The target is an Impact N-terminal domain-containing protein from Bacteroidota.

Target sequence: MENYLTLAGSAEGGYTDRGSRFLAYLYPVWDEAEALVQVEARRREHHAARHVCWGVVLQADGSFTRGSDDGEPSGTAARPIVGALRSAGLTRVVGIVVRYFGGIKLGVPGLIAAYRGAVQDALARAELARREVENLLEIQFAYAAQPRVMQAVKAAGARVLREEWGEAGRLEVACGVGAVSLLSNTLCGLGVQVLDLGEWKG

Starting nanobody, numbered sequentially along the chain: QVQLVESGGGLVQAGGSLRLSCAASGSISDFFKMGWYRQAPGKQRDFLAVILNTGYAVYADSVKGRFTISRDNAKNTAYLQMNSLKVEDTAVYYCAAISIGEGIRNYWGQGTQVTVSS

Here is the predicted structure of the unmutated complex.
């Protein structure tokens, strides 16, 4: 069964070097839109800060990343933030780091260390969660097939999310990604219509 | 199957030092973080220190500067060097670890007694 590691909830941390303060905020997020909601909230909260940098790791395999240096030198903030999250093996997490300048310039190596360190401090305080990768399947079937459909769904370990009854039966099920092909093939063998609607958020 | 075993506790005079060890027995797992806690008689279990698999460490204010956490990832072992011990450091010291292998699992050791006499 394919799974991924993420945060159970939000986490916060900090890092200080020569008077500069770096405040880290980590959130579990499903997509980039959710990440940007958190970034904008931190920007409002810290409206006096010149830099609100961020990085996000997305997809179950952590293959998608995005971020912003928000006026820091290129590669000094978003990349270390993403790097810290990926080194911890996390995905579907946004890291946001707000910087207040302390009067002494840190240089590029100092900035990289500070952004990474702030995220690492938050990770040390964080609680983790493991999530299963599931697909949403829509199943339509004649009532005569119902016992065999329900048996197949149960055998796959799938969870029934919704049932509808009209001229025919209709189910929406959450099915672990590793069982989708077998369940779909079994149902097709029964003459049952199956539509794979993609990854289920939960 | 995985057990955490603390060692290095005992009786020590105030101002002295002890080094606690926490070794994982059983199959080797990658621990995301390992930490130390303590519980004095009649009190809640208190956080002392935690160290990430990257080596980054966090300390409770009460022990910062006196205690140092470290780890040996190859041995799945964490250490707590305790210096300048005080009578109020008397407690049972527990090791904890979080594995991120097949699932997230929290492990606790059985504890080791540290007694600091004046």
């Amino acid at each position: 069964m394919e799974n991924y590691l993420t945060l159970a909830g939000s986490a916060e941390g900090g890092y200080t070097d020569r008077g500069s303060r770096f405040l880290a905020y980590l959130y579990p997020v499903w997509d980039e839109a959710e990440a940007l909601v958190q970034v904008e909230a931190r920007r409002r909260e810290h409206h006096a800060a010149r830099h609100v940098c961020w990085g996000v790791v997305l997809q179950a395999d952590g293959s998608f990343t995005r971020g912003s240096d928000d006026g820091e030198p290129s590669g000094t903030a978003a990349r270390p933030i993403v790097g810290a999250l990926r080194s911890a093996g996390l995905t579907r997490v946004v890291g946001i780091v707000v910087r207040y300048f302390g009067g002494i310039k840190l240089g590029v190596p100092g900035l990289i260390a500070a952004y990474r360190g702030a995220v690492q401090d938050a990770l040390a305080r964080a609680e983790l969660a493991r999530r299963e990768v599931e697909n949403l399947l829509e199943i339509q079937f004649a009532y005569a097939a119902q016992p065999r459909v329900m048996q197949a769904v149960k055998a796959a370990g799938a969870r029934v999310l919704r049932e509808e009854w009209g001229e025919a039966g209709r189910l929406e099920v959450a099915c672990g990604v590793g069982a989708v092909s077998l369940l779909s093939n079994t149902l097709c063998g029964l003459g049952v219509q199956v539509l794979d609607l993609g990854e289920w958020k939960g | 199957q995985v057990q955490l075993v603390e060692s290095g506790g005992g009786l020590v005079q105030a101002g002295g030092s002890l080094r606690l060890s926490c070794a994982a027995s059983g199959s080797i797992s990658d621990f995301f973080k390992m930490g130390w806690y303590r519980q004095a008689p009649g009190k809640q279990r208190d956080f002392l220190a935690v160290i990430l698999n990257t080596g980054y460490a966090v300390y409770a204010d009460s022990v910062k500067g006196r205690f140092t956490i470290s780890r040996d990832n190859a041995k799945n072992t964490a250490y707590l060097q305790m210096n300048s011990l005080k009578v109020e450091d008397t407690a049972v010291y527990y090791c904890a670890a979080i594995s991120i292998g097949e699932g997230i699992r929290n492990y606790w050791g059985q504890g080791t007694q540290v007694t600091v006499s004046s």

All structures and binding outcomes here are computed predictions, not measurements.

## Candidate 1

Replacing Y with N at position 56, G with E at position 101 and G with E at position 103 ranks far worse than the starting design, which remains the reference. No reliable pose emerges. In the reference, CDR2's Y56 lies against target Q120 and D121 and hydrogen-bonds to D121, while CDR3's G101 makes a backbone hydrogen bond to target R130. Asparagine probably cannot cover the surface that the ring does.

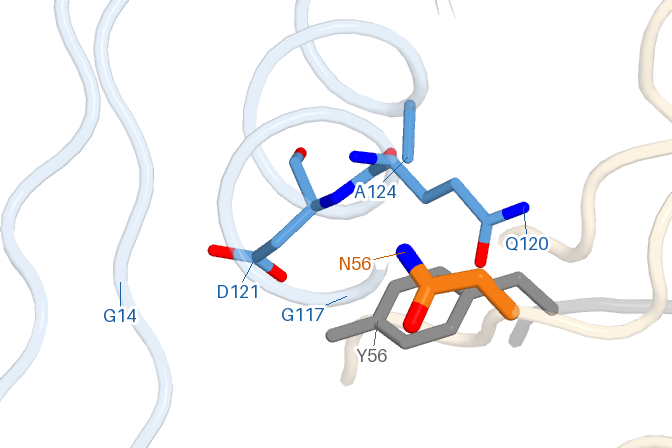
Y to N at position 56 near target Q120 and D121, with the old side chain gray, the new one orange and target residues blue. Throughout, dashed lines are the polar contacts of just the one model drawn; the description keeps to bonds found in a majority of the models.

## Candidate 2

The replacements are L to P at position 52, Y to W at position 56 and G to Y at position 101. The candidate ranks far worse and cannot be placed with confidence. CDR2's L52 normally rests against Q120, L123 and A124 on a target helix. Proline may distort the loop, and tryptophan lacks tyrosine's hydroxyl.

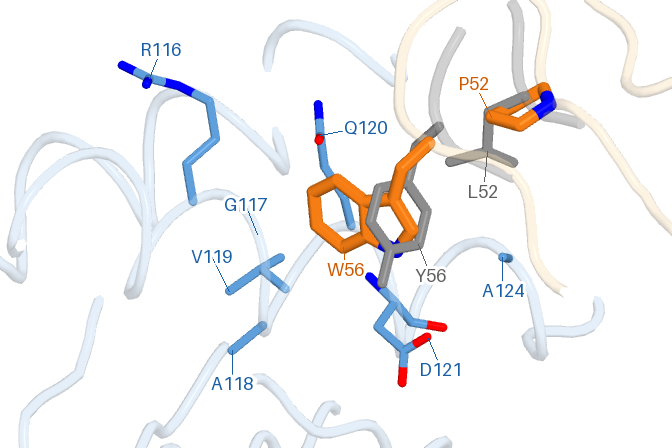
Y to W at position 56 and L to P at position 52, overlaid on the reference pose near target Q120, D121 and A124.

## Candidate 3

With Y to E at position 56 and G to F at position 101, the design ranks far worse. Its pose is uncertain. Glutamate would put a negative charge beside target D121, and phenylalanine may crowd the turn that meets target R130.

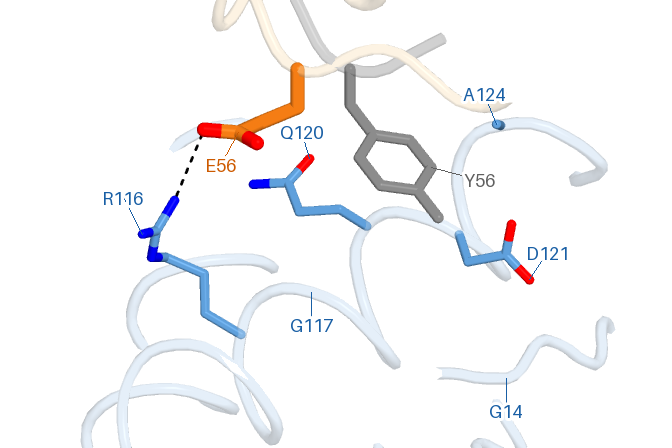
Y to E at position 56, with target Q120 and D121.

## Candidate 4

This candidate combines F to Y at position 32, V to Y at position 58 and E to S at position 102, and ranks far worse, with no dependable pose. In the reference, CDR1's F32 sits against target A88 and L128, and CDR2's V58 against target A124. These nonpolar contacts may not accommodate an added hydroxyl or ring. The original E102 only grazes target R130.

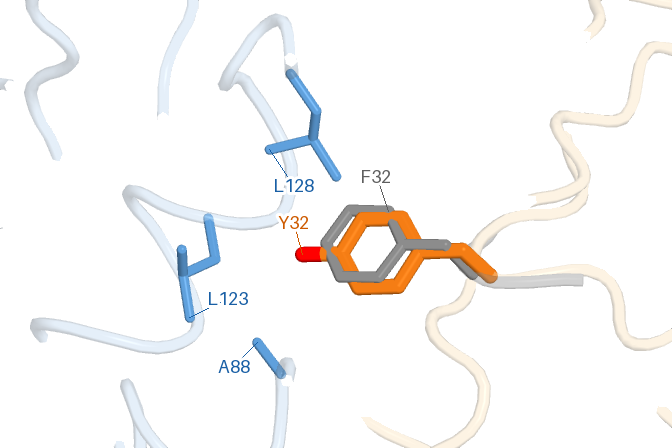
F to Y at position 32, with target A88, L123 and L128.

## Candidate 5

K to T at position 33 and V to I at position 58 together rank far worse, leaving the pose unresolved. CDR1's K33 hydrogen-bonds to the backbone of target A124 and A126, where the helix ends. Exposed carbonyls at a helix end suit a lysine's positive tip, and threonine is probably too short to reach them.

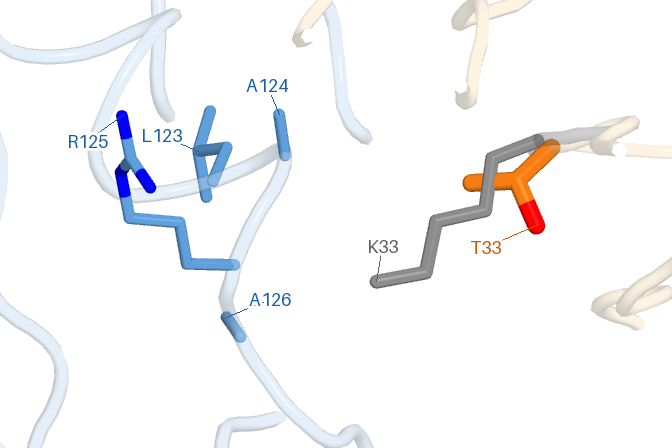
K to T at position 33, overlaid on the reference pose near target A124 and A126.

## Candidate 6

Next come G to R at position 103 and I to Y at position 104. The result ranks far worse and has no trustworthy pose. CDR3's I104 normally nestles among target L5, L128, A129 and R130. Tyrosine may be too large there, and the new arginine may repel target R130.

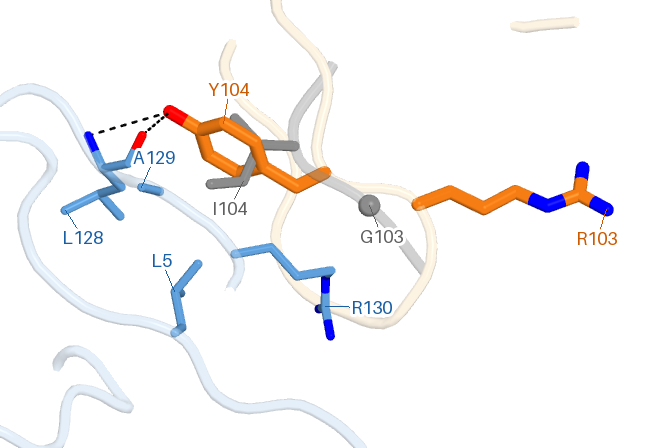
I to Y at position 104 and G to R at position 103, with target L5, L128, A129 and R130.

## Candidate 7

Changing F to N at position 32 and L to R at position 52 ranks far worse. The binder finds no convincing placement. Both replacements put polar groups where hydrophobic side chains cover target A88, L128, L123 and A124, which likely makes that surface costlier to bury.

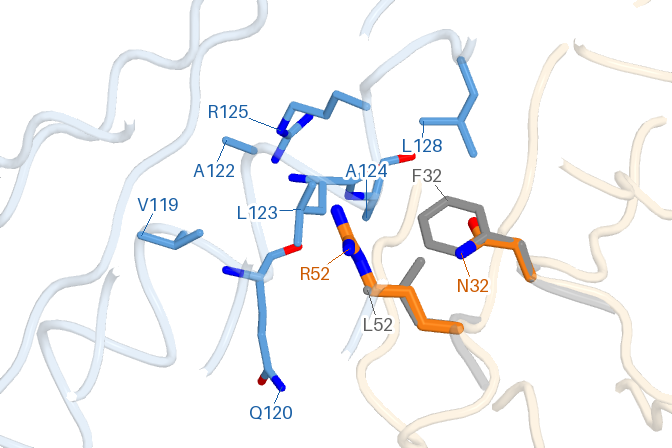
L to R at position 52 and F to N at position 32, overlaid on the reference pose near target L123, A124 and L128.

## Candidate 8

The candidate carries L to Y at position 52, V to R at position 58 and E to W at position 102. It ranks far worse, without a reliable pose. The original L52 and V58 both touch the small target A124, so two larger side chains may hold CDR2 away from the helix.

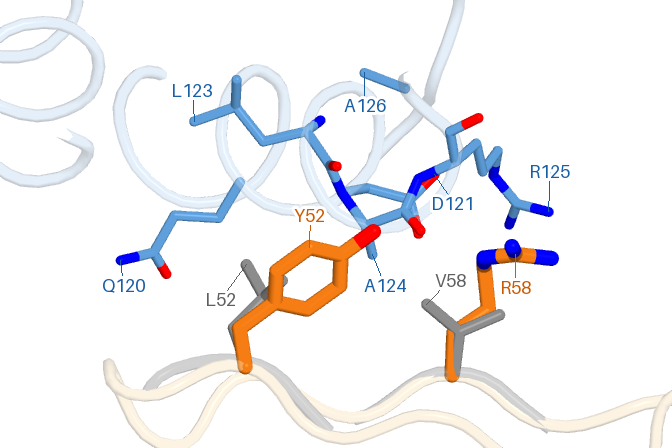
L to Y at position 52 and V to R at position 58, overlaid on the reference pose near target Q120, A124 and R125.

## Candidate 9

With I to L at position 98 and I to V at position 100, both in CDR3, the design ranks better and becomes the reference. L98 brushes target L128, whereas I98 has no stable contact. V100 keeps both the contact with target L5 and the backbone hydrogen bond to target R130. The gain may reflect a closer hydrophobic fit, though neither replacement is tested alone.

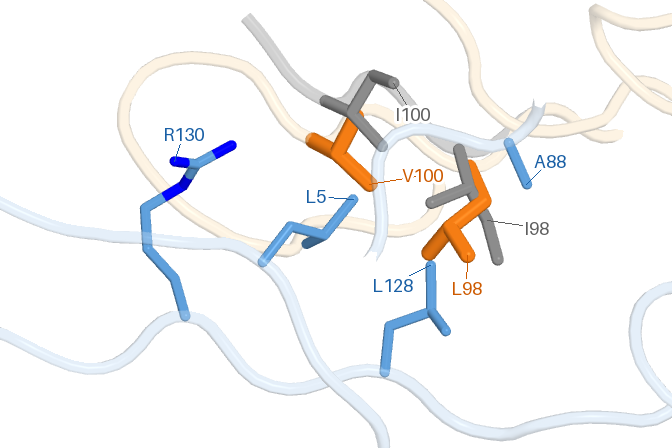
I to V at position 100 and I to L at position 98, with target L5, L128 and R130.

## Candidate 10

L to V at position 52, N to H at position 53 and G to D at position 101 give a candidate that ranks worse. V52 retains target A124 but loses Q120 and L123, and D101 only skims target R130, without the backbone hydrogen bond. H53 turns a faint contact with target A88 into packing and a hydrogen bond to its backbone. Binder F32 also gains target L5, and Y56 gains target A124, but these additions apparently do not cover the losses.

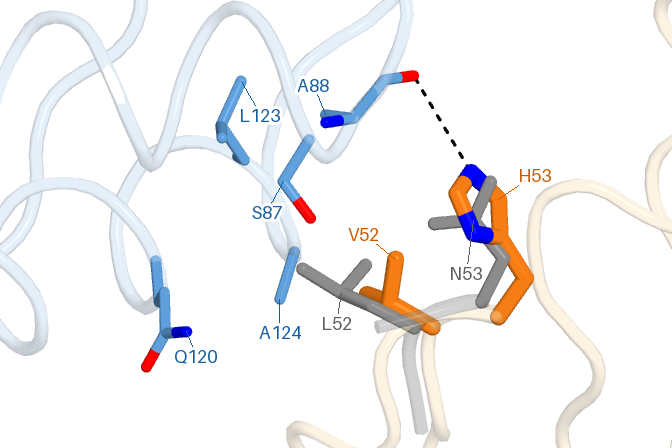
L to V at position 52 and N to H at position 53, with target A88, Q120, L123 and A124.

## Candidate 11

The replacements F to P at position 31, V to T at position 58 and N to E at position 106 rank better, and all carry forward into the reference. Threonine is about valine's size but has a hydroxyl, and T58 trades contact with target A124 for a hydrogen bond to target D121. Nearby, binder T54 gains a hydrogen bond to target Q120, and Y56 reaches target A124. Positions 31 and 106 make no lasting contact before or after, so any contribution from them is unexplained.

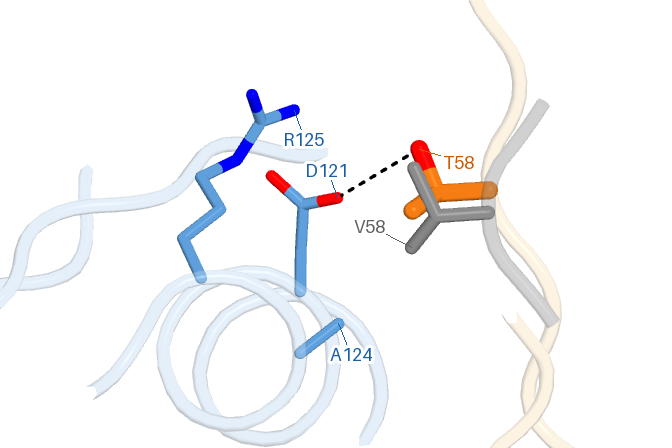
V to T at position 58, with target D121, A124 and R125.

## Candidate 12

Pairing F to W at position 32 with L to R at position 52 ranks far worse. No credible pose is found. Tryptophan may overfill the space by target A88 and L128, while arginine again brings charge to the nonpolar patch at target L123 and A124.

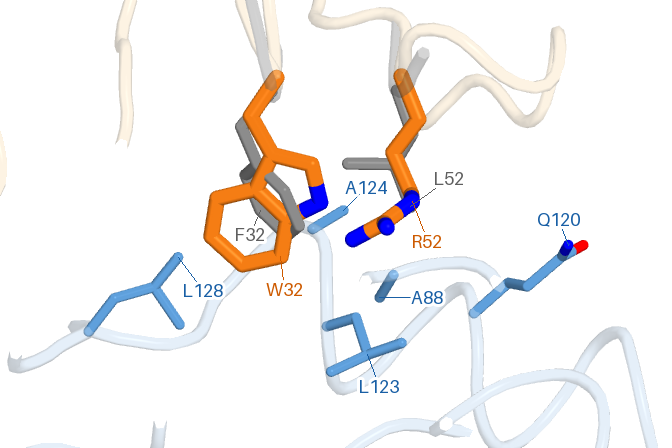
L to R at position 52 and F to W at position 32, overlaid on the reference pose near target A88, L123, A124 and L128.

## Candidate 13

After G to E at position 103 and I to V at position 104, the candidate ranks better and takes over as the reference. V104 preserves isoleucine's contacts with target L128, A129 and R130, and binder L98 now settles firmly against target L128, perhaps using the freed room. E103 adds a light touch on target R130. Their opposite charges may help, but no salt bridge appears.

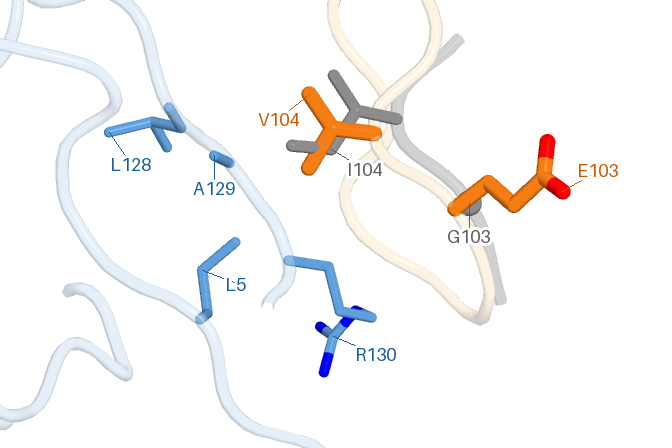
I to V at position 104 and G to E at position 103, with target L128, A129 and R130.

## Candidate 14

This one has L to R at position 52, Y to E at position 56 and V to P at position 100, and ranks far worse. The binder moves to a different pose. R52 forms a salt bridge with target D70 but sits against the like-charged target R43, E56 pairs with that R43, and P100 just grazes target G71. The original contacts of all three positions are gone, and the salt bridges apparently do not compensate.

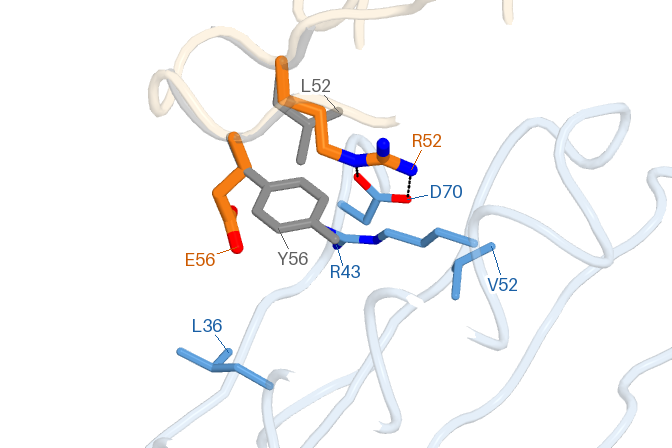
L to R at position 52 and Y to E at position 56 near target R43 and D70, with the reference overlaid on the new pose.

## Candidate 15

Replacing V with M at position 50 and Y with V at position 56, both in CDR2, ranks far worse. Position 50 touches target A124 only lightly either way. V56 still meets target Q120 but loses both packing and hydrogen bonding with D121, the likeliest cause of the drop. New contacts from binder K33 to target A124 and binder T58 to target R125 do not rescue it.

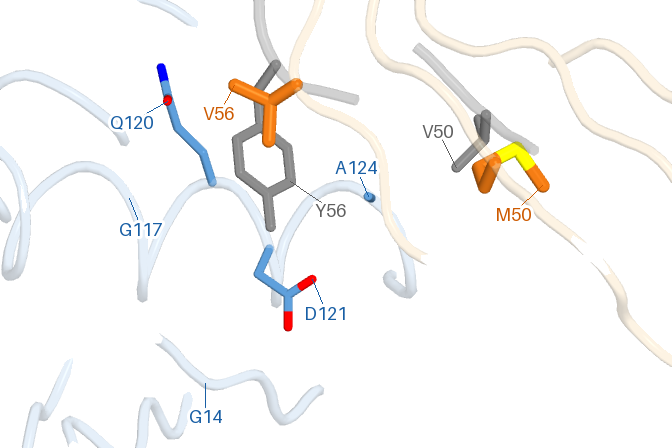
Y to V at position 56 and V to M at position 50, with target Q120, D121 and A124.

## Candidate 16

K to Y at position 33 plus Y to Q at position 56 ranks far worse, and the placement is uncertain. The candidate gives up both the lysine that bonds to the end of the target helix and the ring that covers target Q120 and D121. Either loss could be responsible.

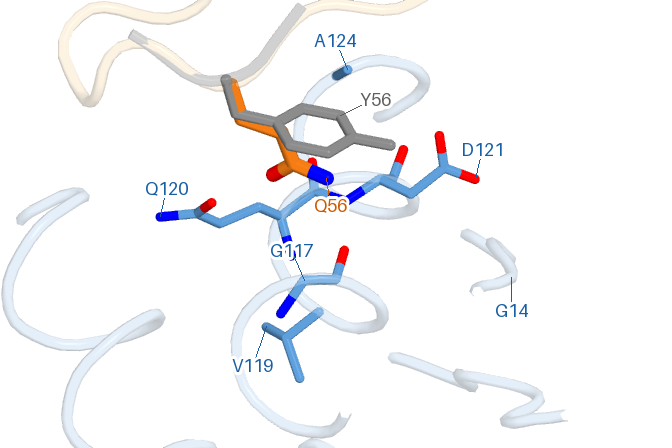
Y to Q at position 56, overlaid on the reference pose near target Q120 and D121.

## Candidate 17

With K to A at position 33 and L to V at position 52, the design ranks far worse and lacks a dependable pose. Alanine's side chain cannot hydrogen-bond to the backbone of target A124 and A126. Candidate 10 keeps a pose with V52, which suggests that losing K33 matters here, although other positions differ too.

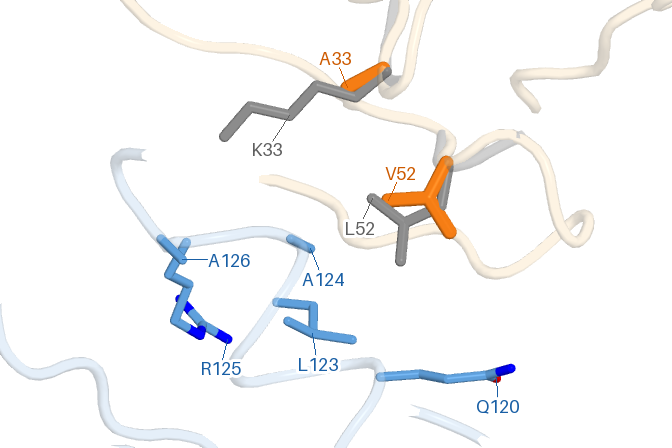
L to V at position 52 and K to A at position 33, overlaid on the reference pose near target L123, A124 and A126.

## The design and its target

Candidate 13 is the best overall. It carries the replacements from candidates 9, 11 and 13, ranks far better than the start and has a confidently predicted interface.

Final sequence: QVQLVESGGGLVQAGGSLRLSCAASGSISDPFKMGWYRQAPGKQRDFLAVILNTGYATYADSVKGRFTISRDNAKNTAYLQMNSLKVEDTAVYYCAALSVGEEVREYWGQGTQVTVSS

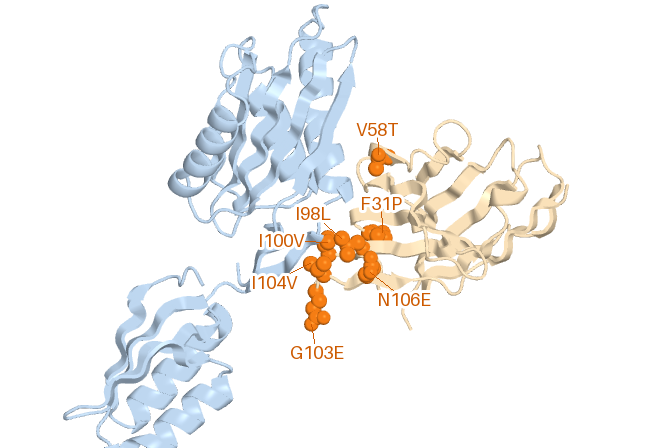
The final complex, with the target pale blue, the binder pale orange and side chains that differ from the start as orange spheres.

The predictions favor a binder that covers the target's Q120–A124 helix and the following L128–R130 strand. On the binder, they favor F32 against target A88 and L128, the long, positive K33 at the helix end, L52 across target Q120, L123 and A124, and Y56 for packing and hydrogen bonding at target D121. Every candidate that alters one of these ranks worse, though always alongside other replacements.

In CDR3, the predictions favor modest aliphatic side chains: L98 on target L128, V100 on target L5 and V104 along the strand. They also favor keeping G101, whose backbone joins that of V100 in bonding to target R130. A small side chain such as threonine suits binder position 58, although its bond to target D121 is not among the final design's main contacts.

The modelled results argue against extra bulk at binder positions 32, 58, 101 and 104, charge at 52 or 56, and giving up the established hydrogen bonds for new contacts elsewhere.